# Reading a nanobody interface on a bacterial HMA domain

A methionine juts from a helix of our target, a bacterial heavy-metal-associated (HMA) domain-containing protein, offering a greasy patch among charged neighbours. Our binder is a nanobody. Every structure and outcome here is predicted by computer, and none is measured at the bench.

The target reads: MMVKKTFVISDMHCANCVMRLEGLEDDLPGIRYIQGSYHRQTLEVEFDETQLSEEQLRAAIARLGYTAQT

The starting nanobody reads: QVQLVESGGGLVQAGGSLRLSCAASGSDLSDYLAGWYRQAPGKERELVAAILSSGRTRYADSVKGRFTISRDNAKNTVYLQMNSLKPEDTAVYYCNFNDPRVPASLLPEYQYWGKGTPVTVSS

Predicted starting complex, target first:
């Protein structure tokens, strides 16, 4: 089941930050689409819930040092 | 000891082209996030283009359609093809390699900067 979620990440301040978060596509299973905007401070992710939970995705964002708002 | 060596900068007339190269030695950086930044006098350093090891790219709005970033992982090298150059592209261009998997707090220990290559675009 594909789910689309937009995360608000207020500590994502630059294009390098965005690229590092977009790199999760290569590290995590089940991501079909990922795109960030540091101007809007959002990360849009479309993922397969059977391969990747929202909790796992939030944990991966946190591991990189960023905070997704609940 | 990792070293980044930029080349390809110089003086060019508006409308011209340059191709920047940045070769890394001393470690295999093929899985690092690579990018080009620039800094004009009196301005902050800004991202120009970046490329992940997977080939995903991102460009500053001011250079989209004119600049192309690429990499050759076998040569540990990142390139910037700069077409349709404008005087506002005048800056020192720096390459960067950083590990996209480390927490942001550790990034200073897991990134490398080149010394910079000046680019001057005359009107």

Numbering runs sequentially along each chain, without an antibody scheme. That methionine is target Met19, covered by binder Leu33, Ala50, Leu52 and Arg58. Of the nanobody's binding loops, CDR2 also meets target Glu22, Glu25 and Asp26, while CDR3 lies over Arg20. Each round makes swaps in the template, the best design so far, and is judged against it.

## CDR3 and the surroundings of Arg20

What does R101L do? Binder Arg101, in CDR3, forms a salt bridge with target Asp27. The swap is predicted to destabilize the complex, and the template stands. No reliable binding arrangement emerges, so we can only infer that leucine, being uncharged, is a poor partner for the acid.

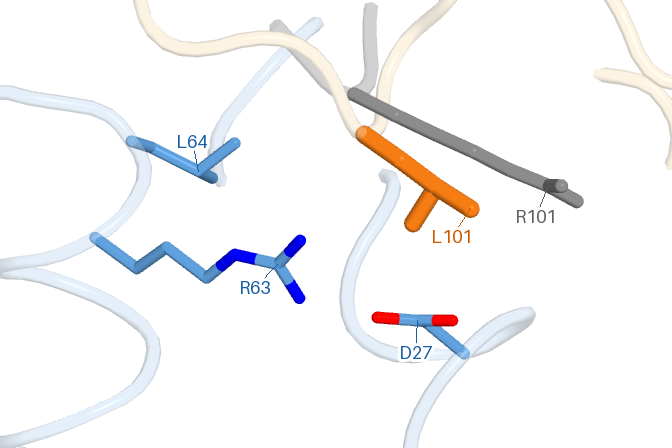
R101L near target Asp27, Arg63 and Leu64, with the old side chain gray, the new one orange and target residues blue. Dashes in these pictures mark polar contacts in a single prediction; the discussion ignores those that don't recur across predictions.

How about L107M, where the CDR3 leucine rests against target Arg20? This is predicted to be tolerated, with essentially no change, so leucine stays. Methionine leans on the same arginine, while binder Asn98 gains a hydrogen bond to Arg20 and Ala104 settles against target Tyr66. Similar size and greasiness probably make the side chains interchangeable.

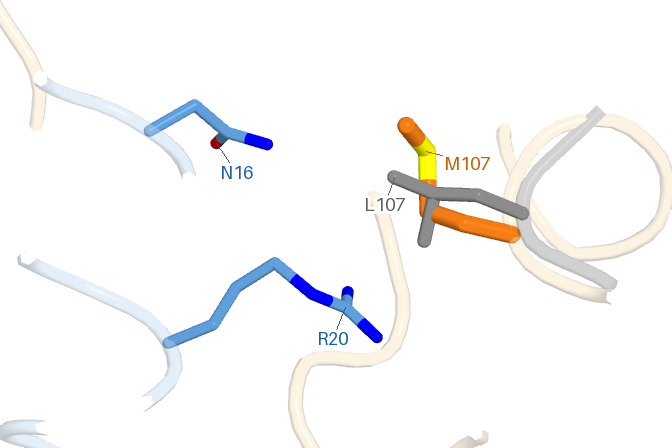
L107M beside target Asn16 and Arg20.

Binder Asn98, also in CDR3, only grazes target Asn16 and Arg20. What follows from N98Q? Predicted affinity increases, and this becomes the template. Glutamine hydrogen-bonds to both residues, presumably because its extra carbon brings the amide within reach. Elsewhere, binder Ser53 gains a hydrogen bond to target Asp26, and Pro100 loses its contact with Arg20.

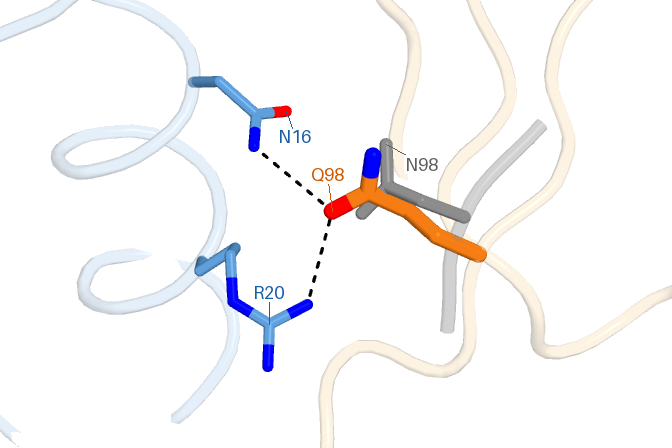
N98Q with target Asn16 and Arg20.

## The edges of the site

Now consider S53L+A104V. Ser53 in CDR2 has that bond to Asp26, and Ala104 in CDR3 makes a backbone-to-backbone hydrogen bond with target Leu64. How does the pair fare? It is predicted to be severely damaging and is dropped. The model cannot place the nanobody with confidence. Leucine removes a hydroxyl, and branched valine might crowd the backbone, but we cannot apportion blame.

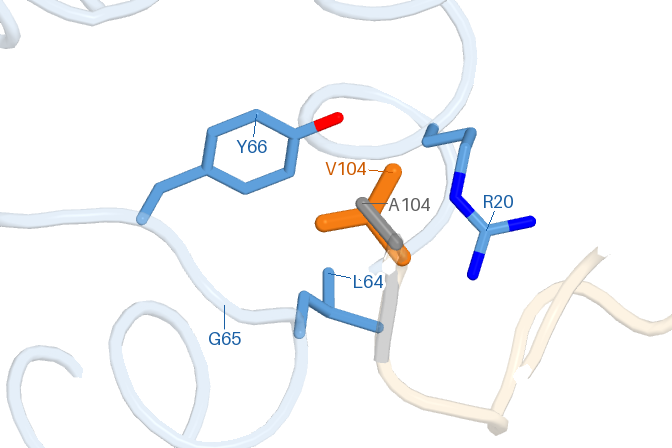
A104V near target Arg20, Leu64, Gly65 and Tyr66.

Binder Arg56, in CDR2, lies along target Glu22, forms salt bridges with Glu22 and Glu25, and hydrogen-bonds to the backbone of Ile34 in a strand. What happens with R56N? The modelled interaction gets much weaker, and arginine stays. No dependable pose is found. Asparagine is polar, but probably too short, and lacks the charge, to serve those partners.

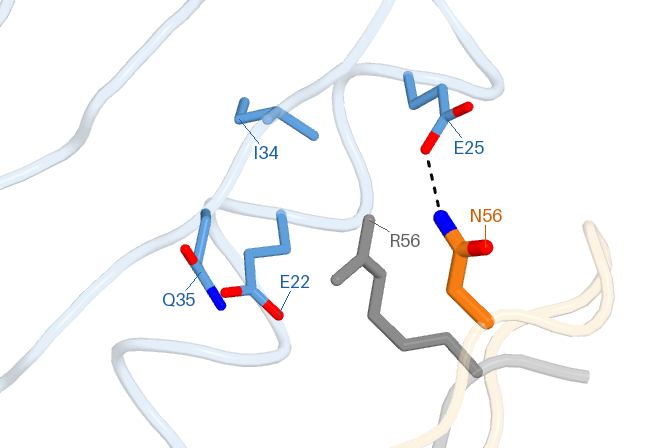
R56N facing target Glu22, Glu25, Ile34 and Gln35.

What about A104R, at the alanine whose backbone pairs with target Leu64? The variant is predicted to bind more tightly and takes over as template. The backbone bond survives. Arginine adds a salt bridge to target Asp11, hydrogen-bonds to the backbones of Asp11 and Gly65, and lies against Gly65 and Tyr66. Its long, charged side chain appears to reach loops that alanine leaves largely unused.

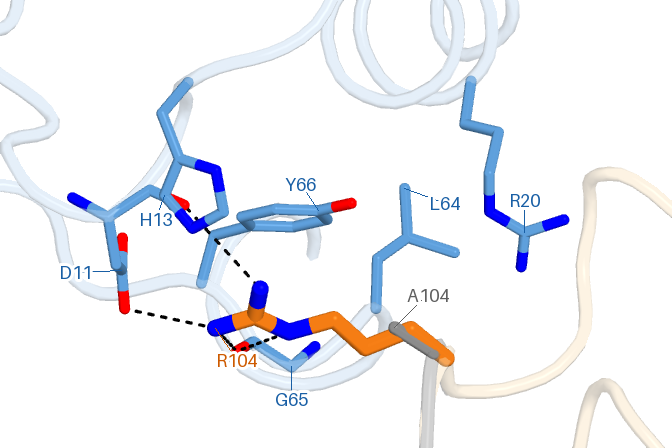
A104R among target Asp11, His13, Arg20, Leu64, Gly65 and Tyr66.

## Along the helix and its acidic flank

Binder Leu107 still sits on target Arg20. Where does L107F take us? Predicted affinity decreases, so the template is unchanged. Phenylalanine keeps the contact and binder Pro100 regains its own with Arg20, but framework Leu47 lets go of target Ala15, and Ala50 of Met19. Perhaps the rigid ring shifts the nanobody's seating.

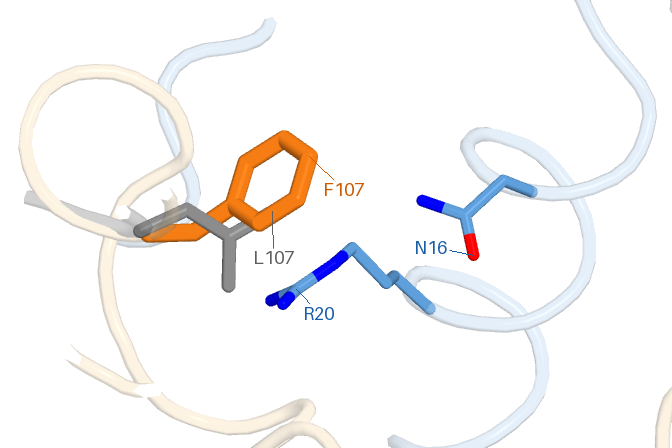
L107F next to target Asn16 and Arg20.

And R56S, at the arginine linking target Glu22, Glu25 and Ile34? It is predicted to destabilize the complex greatly and is set aside. Serine holds no lasting contact with the target. Binder Leu52 and Arg58 both leave Met19, and Arg58 also leaves Val18. New contacts, including binder Tyr37 to target Asn16 and Leu47 to Met19, apparently cannot compensate. The long arginine may help position the whole loop.

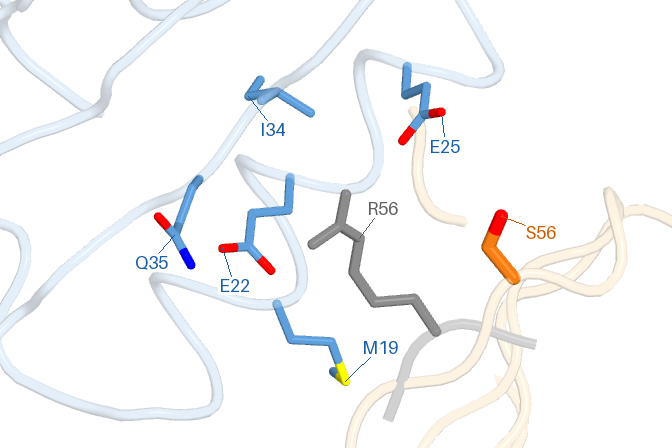
R56S with target Met19, Glu22, Glu25, Ile34 and Gln35.

In the template, Ser54 of CDR2 just brushes target Asp26, and Pro103 of CDR3 skims Arg20, Arg63 and Leu64. What do you expect of S54T+P103Q? Predicted affinity falls sharply, and neither swap is kept. No trustworthy complex is modelled, and such faint contacts do not explain the loss. Proline may hold CDR3 in shape, though the threonine could also be responsible.

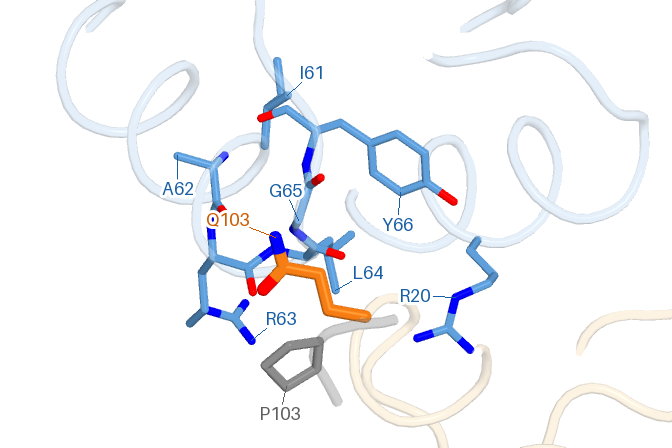
P103Q, with the variant laid onto the earlier design's pose, near target Arg20, Arg63, Leu64 and Tyr66.

What does L107S make of the leucine's contact with target Arg20? The design is predicted to bind more weakly, and leucine remains. Serine hydrogen-bonds to Arg20 instead of nestling against it. Arginine has a hydrocarbon stem as well as a charged tip, and covering that stem may be worth more than an exposed hydrogen bond.

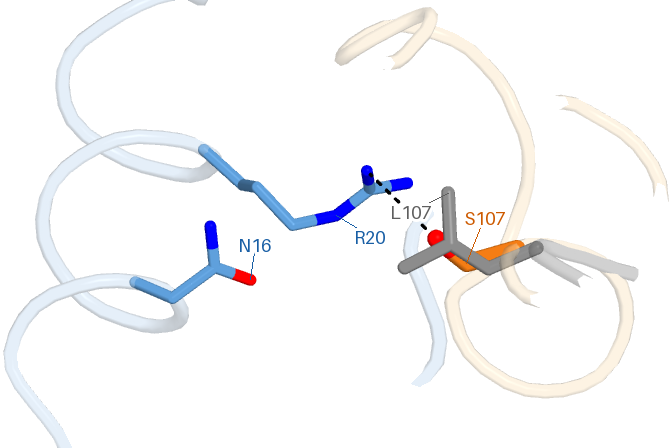
L107S alongside target Asn16 and Arg20.

Take R56L+R58I, both in CDR2. Arg56 engages target Glu22, Glu25 and Ile34, while Arg58 covers Val18 and Met19, pairs with Glu22 and hydrogen-bonds to the Gly36 backbone. What is the result? The modelled interaction becomes far weaker, so the template holds. The nanobody finds no convincing position. Stripping the loop's salt bridges to the glutamates is a likely cause, though this round cannot separate the swaps.

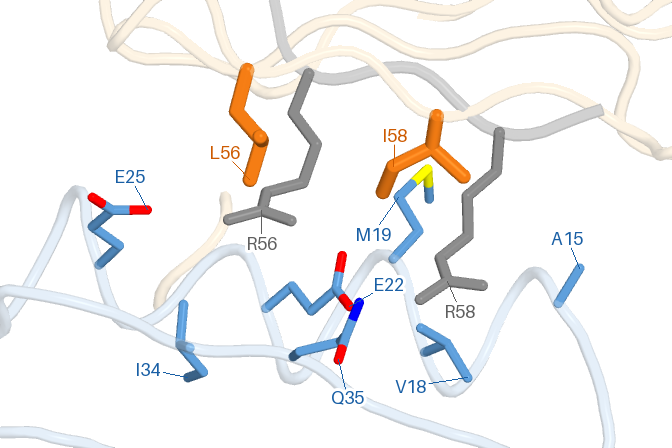
R56L+R58I facing target Val18, Met19, Glu22, Glu25 and Ile34.

Binder Leu52, in CDR2, lies over target Met19 and Gly23. How does L52R perform? It is predicted to be damaging and is not adopted. Arginine keeps both contacts and even adds a salt bridge to target Asp26, so the contacts alone give no explanation. Possibly, holding a charge beside this nonpolar patch costs more than the bridge repays.

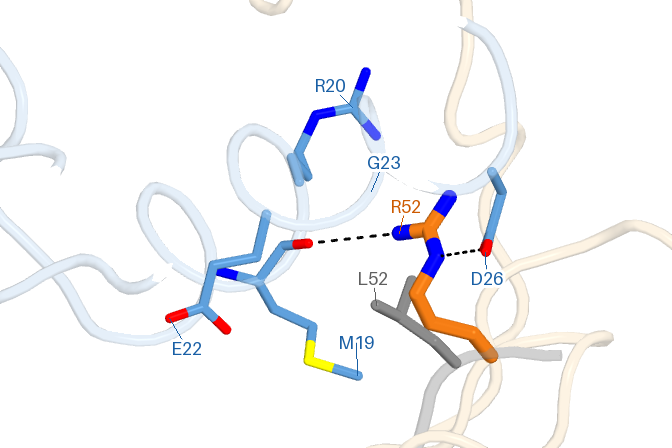
L52R over target Met19, Gly23 and Asp26.

What comes of R56G, at the arginine that bridges target Glu22 and Glu25 and reaches Ile34? Predicted affinity drops steeply, and the swap is discarded. Glycine keeps no stable hold on the target. The backbones of binder Ser53 and Ser54 bond to Asp26, and Leu47 meets Met19, but Leu52 and Arg58 lose Met19, and Arg58 loses Gly36. As with serine, the loop seems to slip without its anchor.

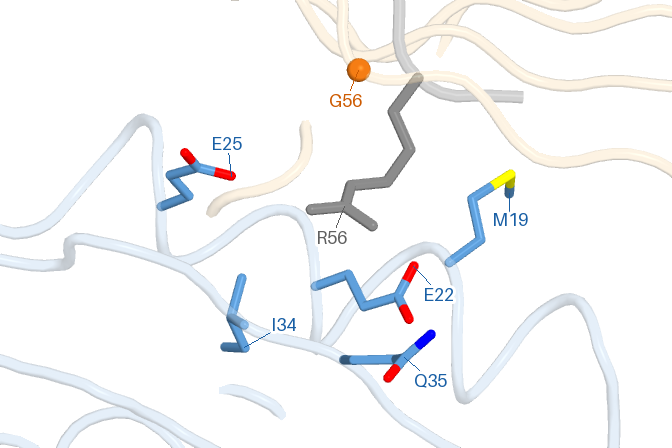
R56G near target Met19, Glu22, Glu25, Ile34 and Gln35.

What of L107W, again replacing the leucine on target Arg20? The modelled interaction gets weaker, leaving the template as it is. Yet tryptophan spreads over target Cys17, Arg20 and Tyr66, and binder Gln98 now presses on Arg20. Extra contact does not account for a loss. Taken with methionine, phenylalanine and serine, this suggests a preference for a medium-sized, non-aromatic, greasy side chain.

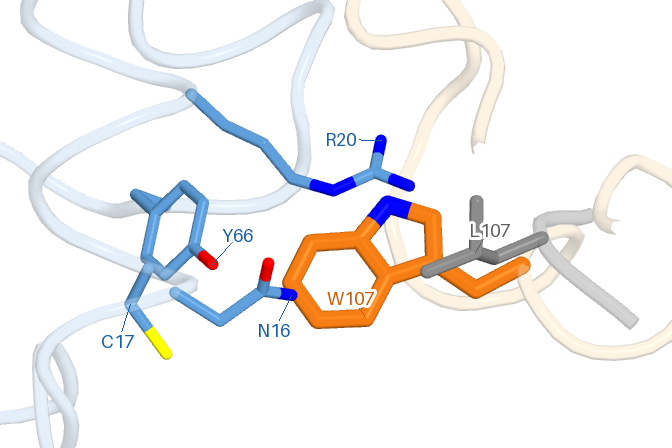
L107W among target Asn16, Cys17, Arg20 and Tyr66.

## CDR2 around Met19 and Glu22

Binder Ala50 touches target Met19, and Arg58 contacts Val18, Met19, Glu22 and the Gly36 backbone. How does A50L+R58W turn out? The pair is predicted to stabilize the complex, and both swaps enter the template. Leucine lies against target Asn16 and Met19, and tryptophan against Ala15 and Met19, while binder Leu47 gives up Ala15. Fuller nonpolar cover of the methionine plausibly outweighs the lost polar bonds, but neither swap can be credited alone.

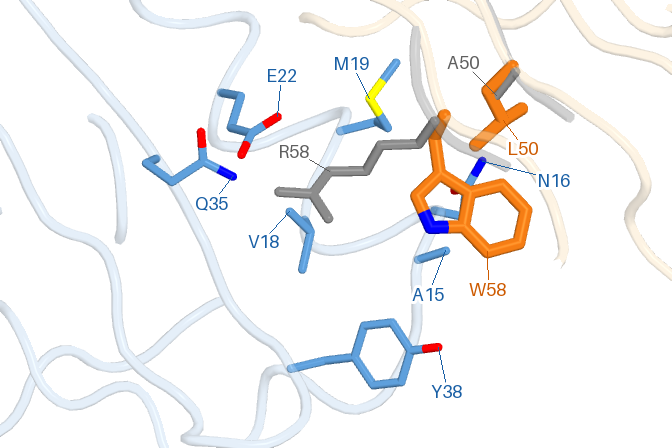
A50L+R58W around target Ala15, Asn16, Val18, Met19 and Glu22.

In this template, Arg56 touches target Met19 as well as Glu22, Glu25 and Ile34. What does R56L do by itself? The variant is predicted to bind more weakly, so arginine is retained. Leucine still rests on Glu22, but the salt bridges, backbone bond and Met19 contact disappear. It seems to mimic arginine's stem without replacing its charged tip.

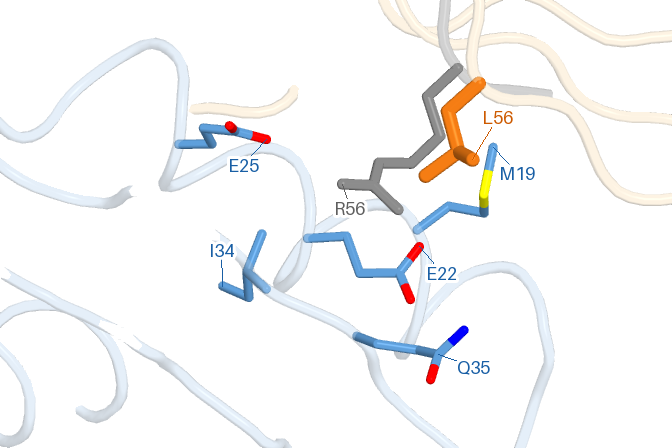
R56L beside target Met19, Glu22, Glu25, Ile34 and Gln35.

## What the target asks of a binder

The best design carries A50L+R58W+N98Q+A104R. It is confidently modelled and predicted to bind far more tightly than the start.

Its sequence is: QVQLVESGGGLVQAGGSLRLSCAASGSDLSDYLAGWYRQAPGKERELVALILSSGRTWYADSVKGRFTISRDNAKNTVYLQMNSLKPEDTAVYYCNFQDPRVPRSLLPEYQYWGKGTPVTVSS

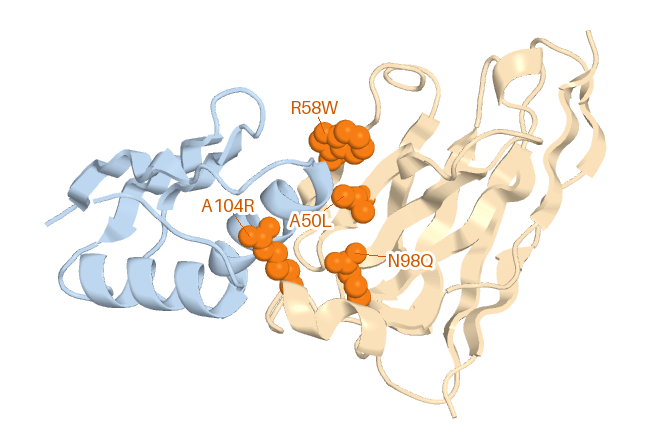
The whole final complex, with the target pale blue, the binder pale orange and side chains that differ from the start as orange spheres.

The predictions favor a nonpolar cover over target Met19, supplied by binder Leu33, Leu50, Leu52 and Trp58, with arginines at the acidic edges. Binder Arg56 has the strongest support, since every replacement lowers predicted affinity. It serves target Glu22, Glu25 and Ile34, while Arg104 reaches Asp11 and the Gly65 loop. Arg101 is preferred to leucine beside Asp27, although in the final model it lies against that acid without a salt bridge.

Around target Arg20, they favor glutamine at binder position 98, backbone hydrogen bonds from Asp99 and Val102, and leucine or methionine at 107. Ser53, which bonds to target Asp26, is prudently left alone, as are Ser54 and Pro103, though each is changed only as part of a pair.

They disfavor short or uncharged side chains at binder position 56, arginine at 52, and aromatic rings or serine at 107. An added hydrogen bond, salt bridge or patch of contact does not by itself raise predicted affinity: the side chain has to suit the surface beneath it.